# An antibody Fv against a response regulator receiver protein

The target is a response regulator receiver protein from Sediminispirochaeta.

Target sequence: MQTFILVEPNELFRLGLTLLFRSVGCEVFPVSSGGAAVALMYSREFYDGILMNSNLRTGVNAADAVSMIRSFSQVPILLFDATFHVRPYDSFCCESMPF

Starting Fv, numbered sequentially along each chain: VH: QVQLQQSGAELVKPGASVKLSCKASGYTFTRSYMYWVKQRPGQGLEWIGEIYPGNDGTNFNEKFKSKATLTVDKSSSTAYMQLSSLTSEDSAVYYCTRGPFFSYWGQGTLVTVSA VL: DIQMTQSPASLSVSVGETVTITCRASENIGDAVAWYQQKQGKSPQLLVYAADNLYDGVPSRFSGSGSGTQYSLKINSLQSEDFGSYYCQHDDRYGSTFGGGTKLEIK

Predicted complex (target, then binder):
């Protein structure tokens, strides 16, 4: 079972994506902010990846959240926008990213 | 679905040791920390410590370092906590729980230390 | 070691009232806060994680807020099934600490 953090500010979109990924057998930890994603990464758990909306309008923006996470982790991060335009962020430490 | 099934209640004498089990299912056992939490009757929750089954790494609340020993059996996806030199202060319900933020809890194991 | 000071220790309230429970951390904990409900005789259940994210299936009358060292759990329009104990918790890569708990009793 693969495990992801989902960072999506929009409540309905967050729920929809969560249900979608769970329906294909993934474990998903949805959060509404970049700060919450960083808090999850600090909790000593391991994740297969982070799915992050590139447009985090409140609190820590996506670039800052990625920078904070990269200070201690090489977890794969996938940035997306409302049109599902997906952009892999910089370096992937995992050759078998499933998303 | 994630399930944590704990061993049954224990009635033990002071000075003895007891080994509690927590069988995990529904997730990759070696990729998530297992946490142990104590709750005395009518009291709050106390974090005892944690073990990462992937490498047997442990971290303890200083209060419990000499009281609790955490181990895992990866082949059976089972975590263990041994409590040593039991006293009446060790009479409590003990939970295993999985992170992050303890979203899944075992049903608890009651340990009663009585002469 | 981070200490979590939870208040109040107990409350006696009526159905329909709004309740706020607070936790103060001994230092800035970066929203690494969770809230749990424990009904008598049951295991704790996660309500809120990462300060303000509502866990799956938790009623929307529950909400978390706060930042830095001050965090709160709010229950709007208290229901009879909400009585029990509530705990805040900080968890990070160095360890975990629970607040002292709040016993919520229905008048």
């Amino acid at each position: 079972m693969q495990t992801f953090i989902l960072v999506e500010p929009n409540e309905l979109f967050r729920l929809g994506l969560t249900l979608l990924f769970r329906s294909v057998g993934c474990e998903v930890f949805p959060v509404s902010s970049g700060g919450a994603a960083v808090a999850l990464m600090y909790s000593r758990e391991f994740y297969d990846g982070i799915l992050m909306n590139s447009n985090l309008r409140t609190g820590v923006n996506a670039a800052d959240a990625v920078s904070m996470i990269r200070s201690f982790s090489q977890v794969p991060i996938l940035l997306f926008d409302a049109t599902f335009h997906v952009r892999p962020y910089d370096s992937f430490c995992c050759e078998s990213m499933p998303f | 679905q994630v399930q944590l099934q704990q061993s049954g209640a224990e009635l033990v004498k002071p000075g003895a040791s007891v080994k509690l089990s927590c069988k995990a299912s529904g997730y990759t056992f070696t990729r998530s920390y297992m946490y142990w939490v104590k709750q005395r009757p009518g009291q709050g929750l106390e974090w005892i410590g944690e073990i990462y089954p992937g490498n047997d790494g442990t971290n303890f609340n200083e209060k419990f370092k000499s009281k609790a020993t955490l181990t895992v059996d990866k082949s059976s996806s089972t975590a263990y906590m041994q409590l040593s030199s039991l006293t009446s202060e060790d009479s409590a319900v003990y939970y295993c729980t999985r992170g992050p933020f303890f979203s899944y809890w075992g049903q608890g194991t009651l340990v009663t230390v009585s002469a | 070691d981070i200490q979590m000071t939870q208040s109040p220790a107990s409350l006696s309230v009526s159905v329909g009232e709004t309740v706020t429970i607070t936790c103060r951390a001994s230092e800035n904990i970066g929203d690494a806060v969770a809230w749990y409900q424990q009904k008598q005789g049951k295991s704790p259940q996660l309500l809120v994680y990462a300060a303000d994210n509502l866990y799956d299936g938790v009623p929307s009358r529950f909400s978390g807020s706060g930042s830095g060292t001050q965090y709160s759990l709010k229950i709007n329009s208290l229901q009879s099934e909400d009585f029990g104990s509530y705990y805040c918790q900080h968890d990070d890569r160095y360890g975990s600490t629970f607040g002292g708990g709040t016993k919520l009793e229905i008048k």

All structures described here, and all gains, losses and neutral effects, are computational estimates rather than measurements.

## The VL loops and the target helix

The first mutant combines VL D92F and R93V in CDR-L3. VL D92 only grazes target Y42, S43 and R44, while VL R93 shares a backbone hydrogen bond with target Y42. For predicted binding, the pair is inconsequential, and the starting design remains the incumbent, the best design so far. Both new side chains rest against target Y42, so nonpolar contact may roughly repay the lost hydrogen bond.

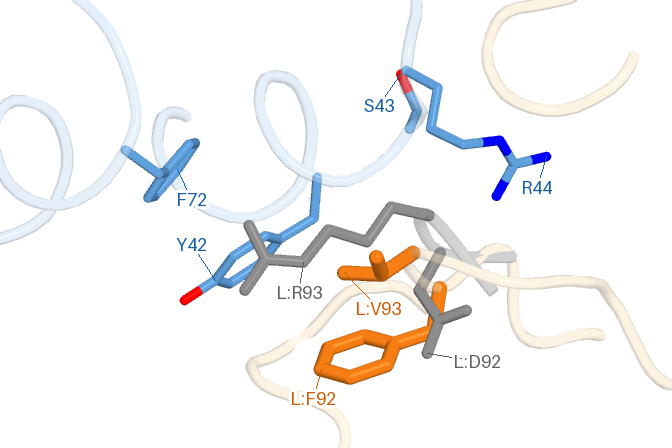
VL D92F and R93V near target Y42, S43 and R44, with old side chains gray, new ones orange and target residues blue. The close-ups each come from a single predicted structure, whose polar contacts are dashed; the text goes by what most predictions agree on, which may be fewer bonds.

VL N53W replaces a CDR-L2 asparagine that touches target V31 and hydrogen-bonds to the backbone of target S32. If tested, it is expected to come out behind the incumbent. The mutant cannot be placed reliably on the target; tryptophan may be too large for a site that accommodates a small amide.

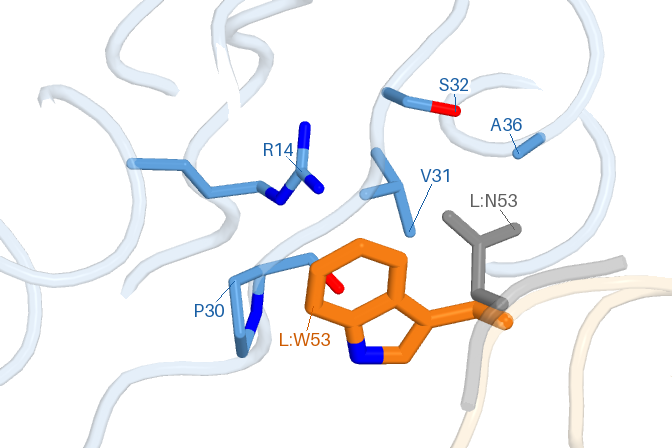
VL N53W with target P30, V31, S32 and A36.

VL R93Y puts an aromatic ring on the residue whose backbone pairs with target Y42. The bottom line is poorer predicted binding. The model settles on no dependable arrangement, so contacts cannot explain the loss.

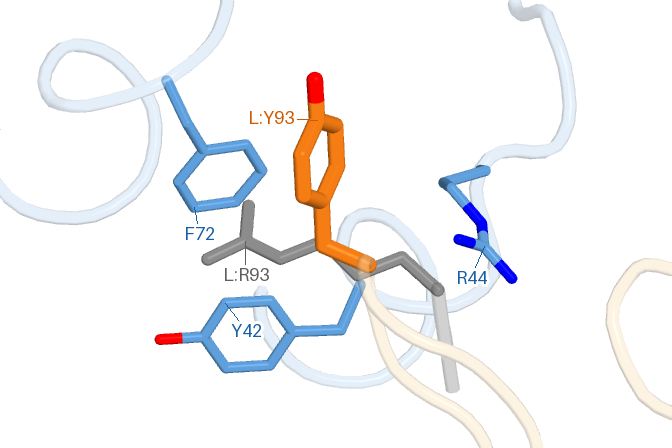
VL R93Y with target Y42, R44 and F72.

VL A50F and N53S alter CDR-L2, where the alanine sits against target A36 and the asparagine engages target V31 and S32. Assessed against the target, this mutant shows a large loss in computed affinity. Its placement is uncertain. A close fit between two alanines probably leaves little room for a phenyl ring, although removing the asparagine could also contribute.

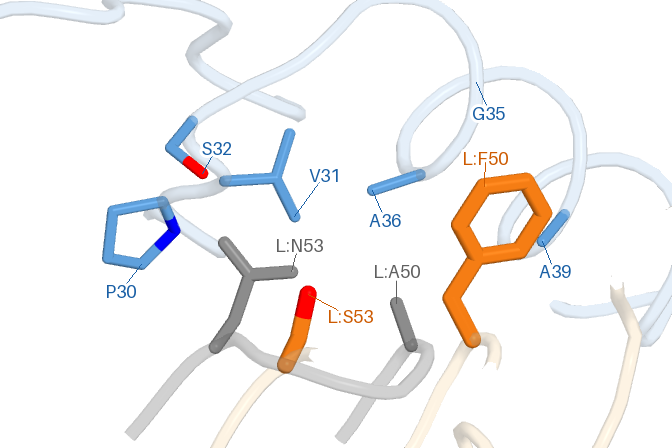
VL A50F and N53S with target V31, S32, G35 and A36.

VL D31Y replaces a CDR-L1 aspartate that only brushes target A39. The predicted effect on target engagement is an improvement, and this mutant becomes the incumbent. The tyrosine lies against target G35 and A36, and VH F101 gains contact with target A39. These small helical residues offer an aspartate no charged partner, and probably leave a flat surface that a ring can cover.

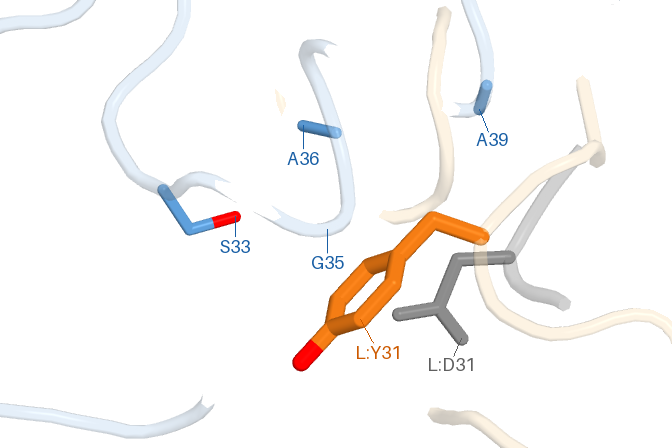
VL D31Y with target S33, G35, A36 and A39.

## CDR-H1, CDR-L3 and the loop after the helix

VH Y35N is paired with VL Y31S. The VH tyrosine, in CDR-H1, hydrogen-bonds to target E45 and the backbone of target S43; the VL tyrosine covers target G35 and A36. For modelled binding, the combination is harmful. VH N35 makes no lasting contact, VL S31 scarcely reaches target A39, and CDR-H3 loses some packing on the helix. Both shorter side chains seem unable to span the gap, but their costs cannot be separated.

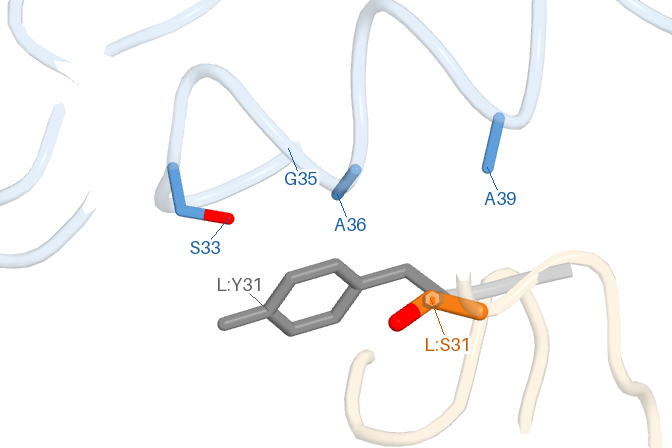
VL Y31S with target G35, A36 and A39.

VL D92A removes the carboxylate from a residue that, in the incumbent, hydrogen-bonds through its backbone to target R44. In a binding test, it is predicted to trail the incumbent. The backbone bond survives, but the bond from VH S32 to target E45 and the contact of VL Y31 with target A36 disappear. Alanine may give up a loose attraction to target R44 without offering packing in return.

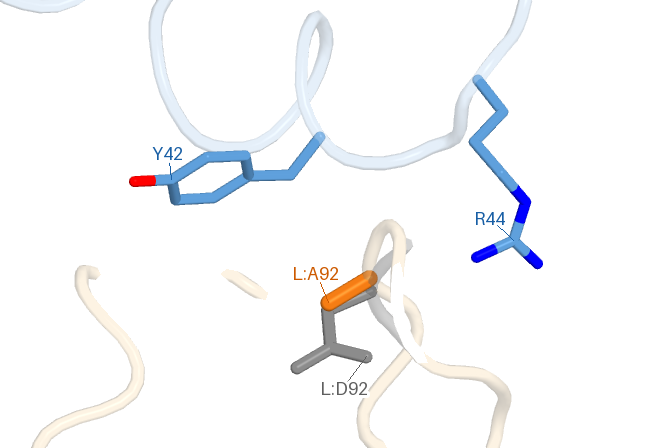
VL D92A with target Y42 and R44.

VH S32G removes a CDR-H1 hydroxyl that hydrogen-bonds to target E45. On balance, predicted binding is about the same, and the incumbent stays. Glycine hardly touches target E45, but VH R98 moves its salt bridge there from target E27, which may compensate.

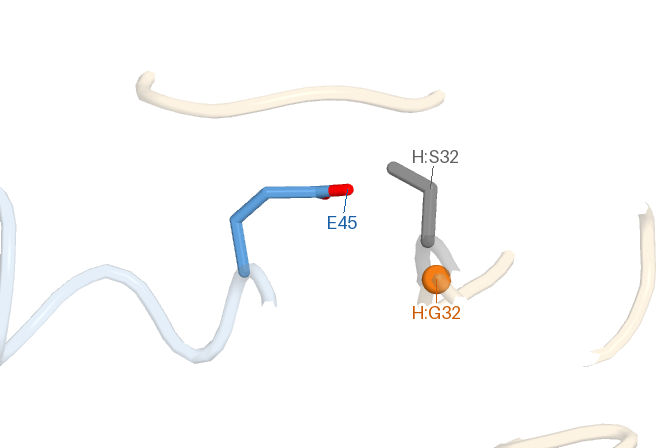
VH S32G with target E45.

VL D92S puts a small polar residue in place of the aspartate whose backbone bonds to target R44. Evaluated against the target, it gives a large drop in predicted affinity. The backbone bond again persists, while VH S32 loses its bond to target E45, VH Y35 its bond to target S43, and VH P100 its packing with target L40. The damage appears indirect, perhaps through a shift in how the Fv sits; local contacts do not explain why serine fares worse than alanine.

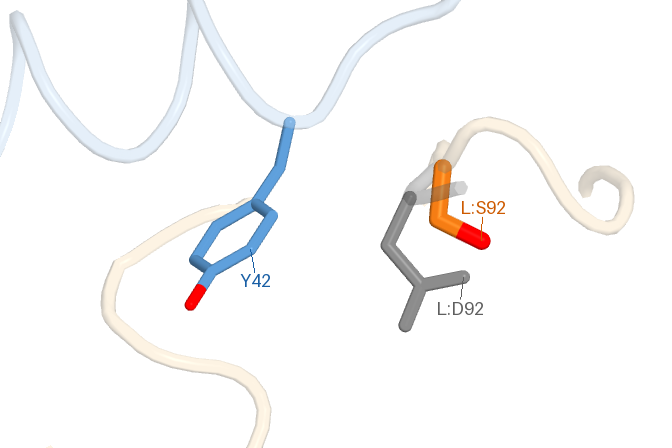
VL D92S with target Y42.

## CDR-H3 and VL along the strand and helix

VL Y49R changes a framework tyrosine that hydrogen-bonds to the backbone of target P30 and leans on target L40. Modelled engagement is greatly reduced relative to the incumbent. Arginine only skims target F29 and P30, and VL Y31 loses contact with target A36. A flexible, charged side chain is probably a poor substitute for a ring on this largely nonpolar surface.

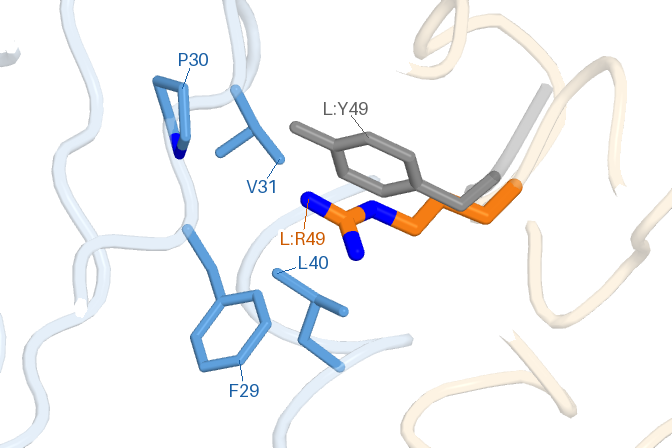
VL Y49R with target F29, P30, V31 and L40.

The next mutant combines VH D56G, P100T and F101Y with VL A32G. In CDR-H3, the proline contacts target F29, L40 and E45, and the phenylalanine target A39 and L40. VH D56 has no stable contact, and VL A32 grazes target A39. For predicted binding, the set is detrimental. VH T100 adds a hydrogen bond to target Y47 and VH Y101 one to the backbone of target A39, while VH Y35 loses its bond to target S43. The new bonds may not repay the cost of burying hydroxyls, and the glycines may loosen their loops.

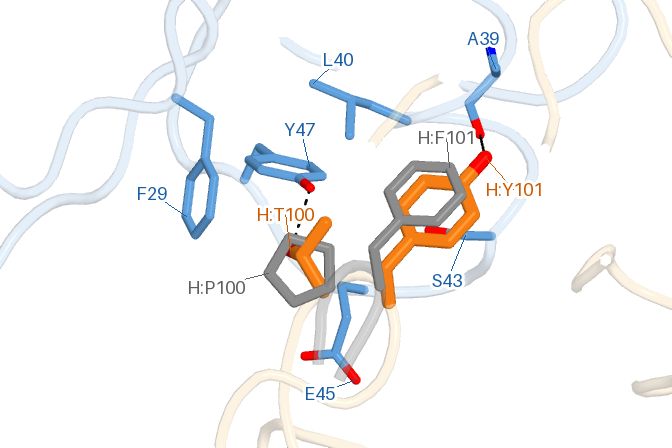
VH P100T and F101Y with target F29, A39, L40 and Y47.

VL A51L enlarges a CDR-L2 residue with no persistent target contact. If tested, it is expected to come out ahead of the incumbent, and it is carried forward. Leucine makes no persistent contact either, so the interface does not explain the gain. It might help support the neighbouring loops.

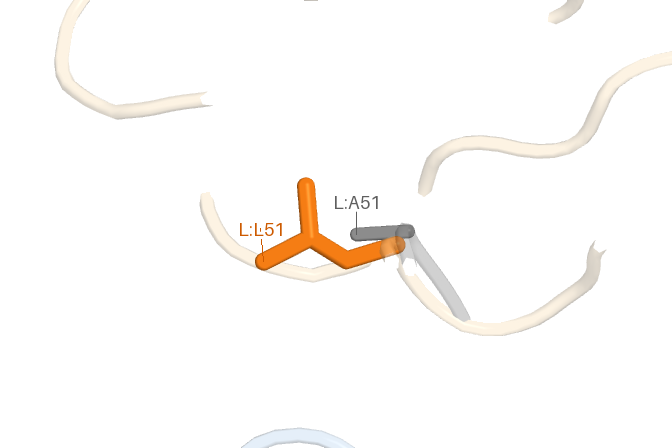
VL A51L, with no target residue near enough to be drawn.

VL A32M, Y55F, D92H and G95T span all three VL loops. Beforehand, VL A32 brushes target A39, VL Y55 has no stable contact, the VL D92 backbone bonds to target R44, and VL G95 grazes that same arginine. The net result is improved predicted binding, and all four changes enter the incumbent. Methionine packs against target A39 and Y42, histidine lightly touches target Y42, and the other two make no lasting contact. A backbone bond forms between VH R31 and target F46 as the one between VL R93 and target Y42 is lost. Fuller coverage of the helix by methionine is a plausible cause, but no mutant isolates it.

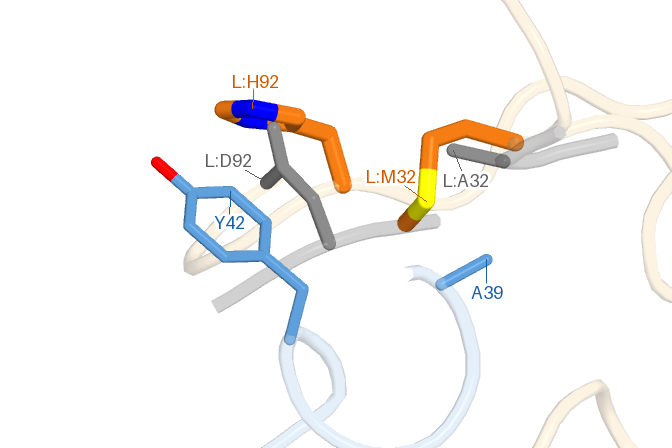
VL A32M and D92H with target A39 and Y42.

## CDR-H1, CDR-L2 and their neighbours

VH G26D and T28Y accompany VL Y49R and Y94F. Both original VH residues graze target M1, VL Y49 bonds to the backbone of target P30, and VL Y94 lies against target R44. Against the target, the mutant shows a large loss in computed affinity. VH Y28 gains packing on target M1, but VL R49 and F94 keep only glancing contacts, and VH R98 loses its salt bridge to target E27. VL Y49R is a likely contributor, given its effect alone.

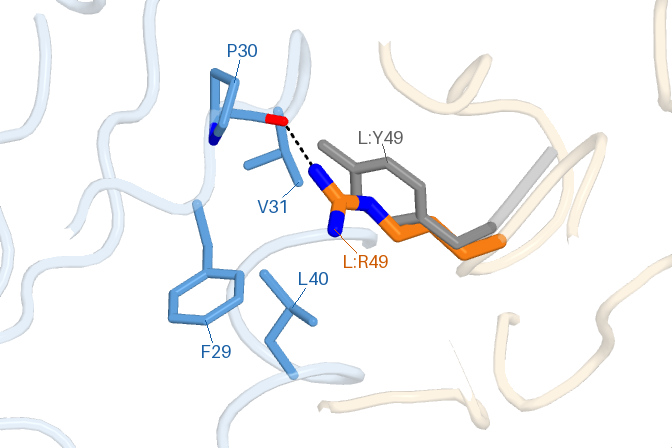
VL Y49R with target F29, P30, V31 and L40.

VL N53V substitutes a nonpolar branch for the amide that touches target V31 and bonds to the backbone of target S32. The predicted effect is weaker engagement than the incumbent's. Valine keeps the packing but cannot make the hydrogen bond, and the backbone bond between VH R31 and target F46 also goes. Together with the tryptophan result, this suggests that the position needs a compact hydrogen-bonding group.

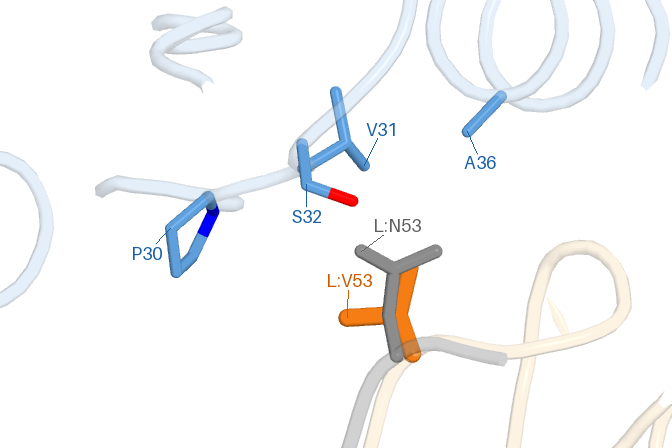
VL N53V with target P30, V31, S32 and A36.

VH S32R and G54D change the CDR-H1 serine bonded to target E45 and a CDR-H2 glycine with no steady partner. For predicted binding, the pair is beneficial, and both are kept. Arginine lies along target E45 and Y47 and hydrogen-bonds to the backbone of target F46, while the aspartate has no stable contact. VH Y52 gains contacts with target E45 and F46, although VH R31, Y33 and P100 give up some of theirs. Arginine's reach and positive charge probably suit this acidic loop, but an indirect contribution from VH D54 cannot be excluded.

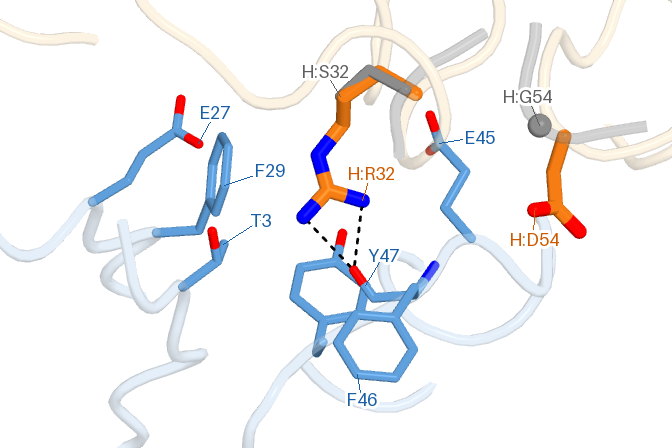
VH S32R and G54D with target E27, E45, F46 and Y47.

VH Y52N and P100T are combined with VL M32N and N53E. In the incumbent, VH Y52 engages target E45 and F46, VH P100 target F29 and L40, VL M32 target A39 and Y42, and VL N53 target V31 and S32. The bottom line is much poorer predicted binding. Threonine and glutamate preserve the old contacts and add others, whereas both new asparagines largely fall away from the target. Lost tyrosine and methionine packing may therefore dominate, though the changes are not separated.

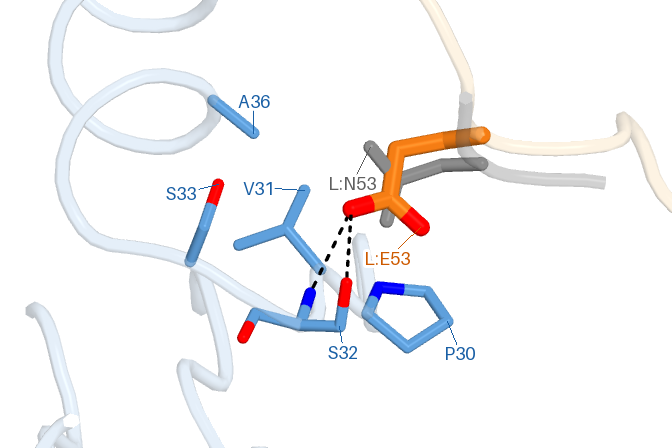
VL N53E with target V31, S32, S33 and A36.

VH R98F, G99A and F101V alter CDR-H3 alongside VL R93E. VH R98 forms a salt bridge with target E27, VH G99 grazes target E45, and VH F101 covers target A39 and L40. VL R93 rests on target Y42 and R44, close to the latter's like charge. Assessed against the target, this mutant suffers a large loss in predicted affinity. No reliable complex emerges. Removing the salt bridge and the central ring probably outweighs any relief of charge repulsion.

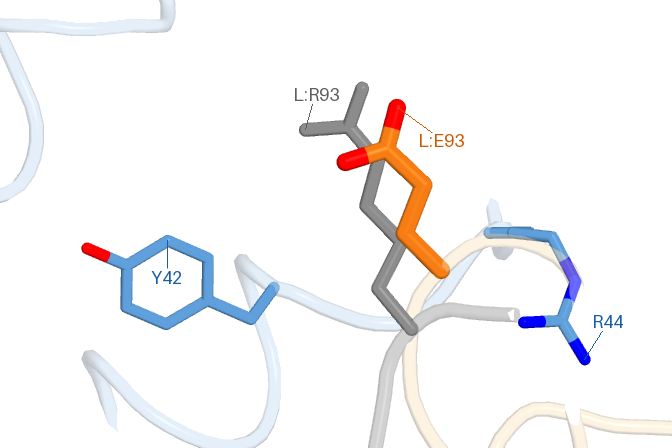
VL R93E with target Y42 and R44.

## The whole interface

The best design carries VH S32R and G54D with VL D31Y, A32M, A51L, Y55F, D92H and G95T, and is predicted to bind far better than the starting Fv.

Final sequence: VH: QVQLQQSGAELVKPGASVKLSCKASGYTFTRRYMYWVKQRPGQGLEWIGEIYPDNDGTNFNEKFKSKATLTVDKSSSTAYMQLSSLTSEDSAVYYCTRGPFFSYWGQGTLVTVSA VL: DIQMTQSPASLSVSVGETVTITCRASENIGYMVAWYQQKQGKSPQLLVYALDNLFDGVPSRFSGSGSGTQYSLKINSLQSEDFGSYYCQHDHRYTSTFGGGTKLEIK

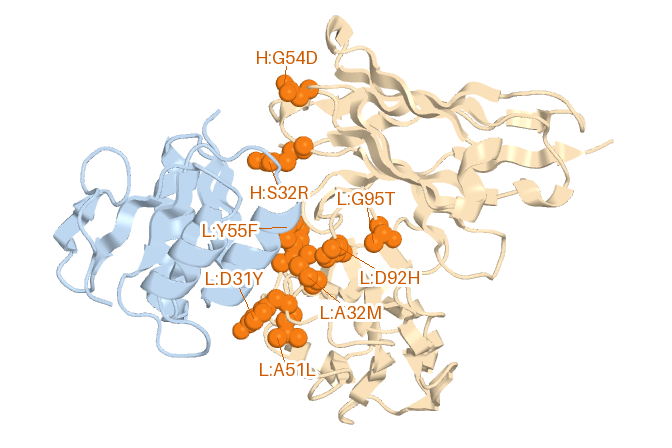
The final complex, with the target pale blue, the binder pale orange and side chains that differ from the start shown as orange spheres.

The predictions favor broad nonpolar coverage of the target helix: a ring at VL 31 over target G35 and A36, methionine at VL 32 against target A39 and Y42, and VH P100 and F101 around target L40. Of these, only the VL 31 tyrosine is supported by a single change. Along the adjoining strand, they favor tyrosine at VL 49 and asparagine at VL 53, both bonded to the target backbone. Between them, VL 50 is probably best left small, and leucine at VL 51 helps without a steady contact.

Around this center, the favored design meets acidic target residues with arginines: VH R31 at target D48, VH R32 along target E45, and VH R98 at target E27. VH Y33 and Y52 also hold target E45, and VL D56 pairs with target R22.

The predictions disfavor arginine at VL 49, tryptophan or valine at VL 53, and tyrosine at VL 93. They also disfavor alanine or serine at VL 92, where rings that reach target Y42 are tolerated in combination. Mutants that shorten packing side chains or add hydroxyls to CDR-H3 fare poorly too, so extra hydrogen bonds alone are no assurance of better predicted binding.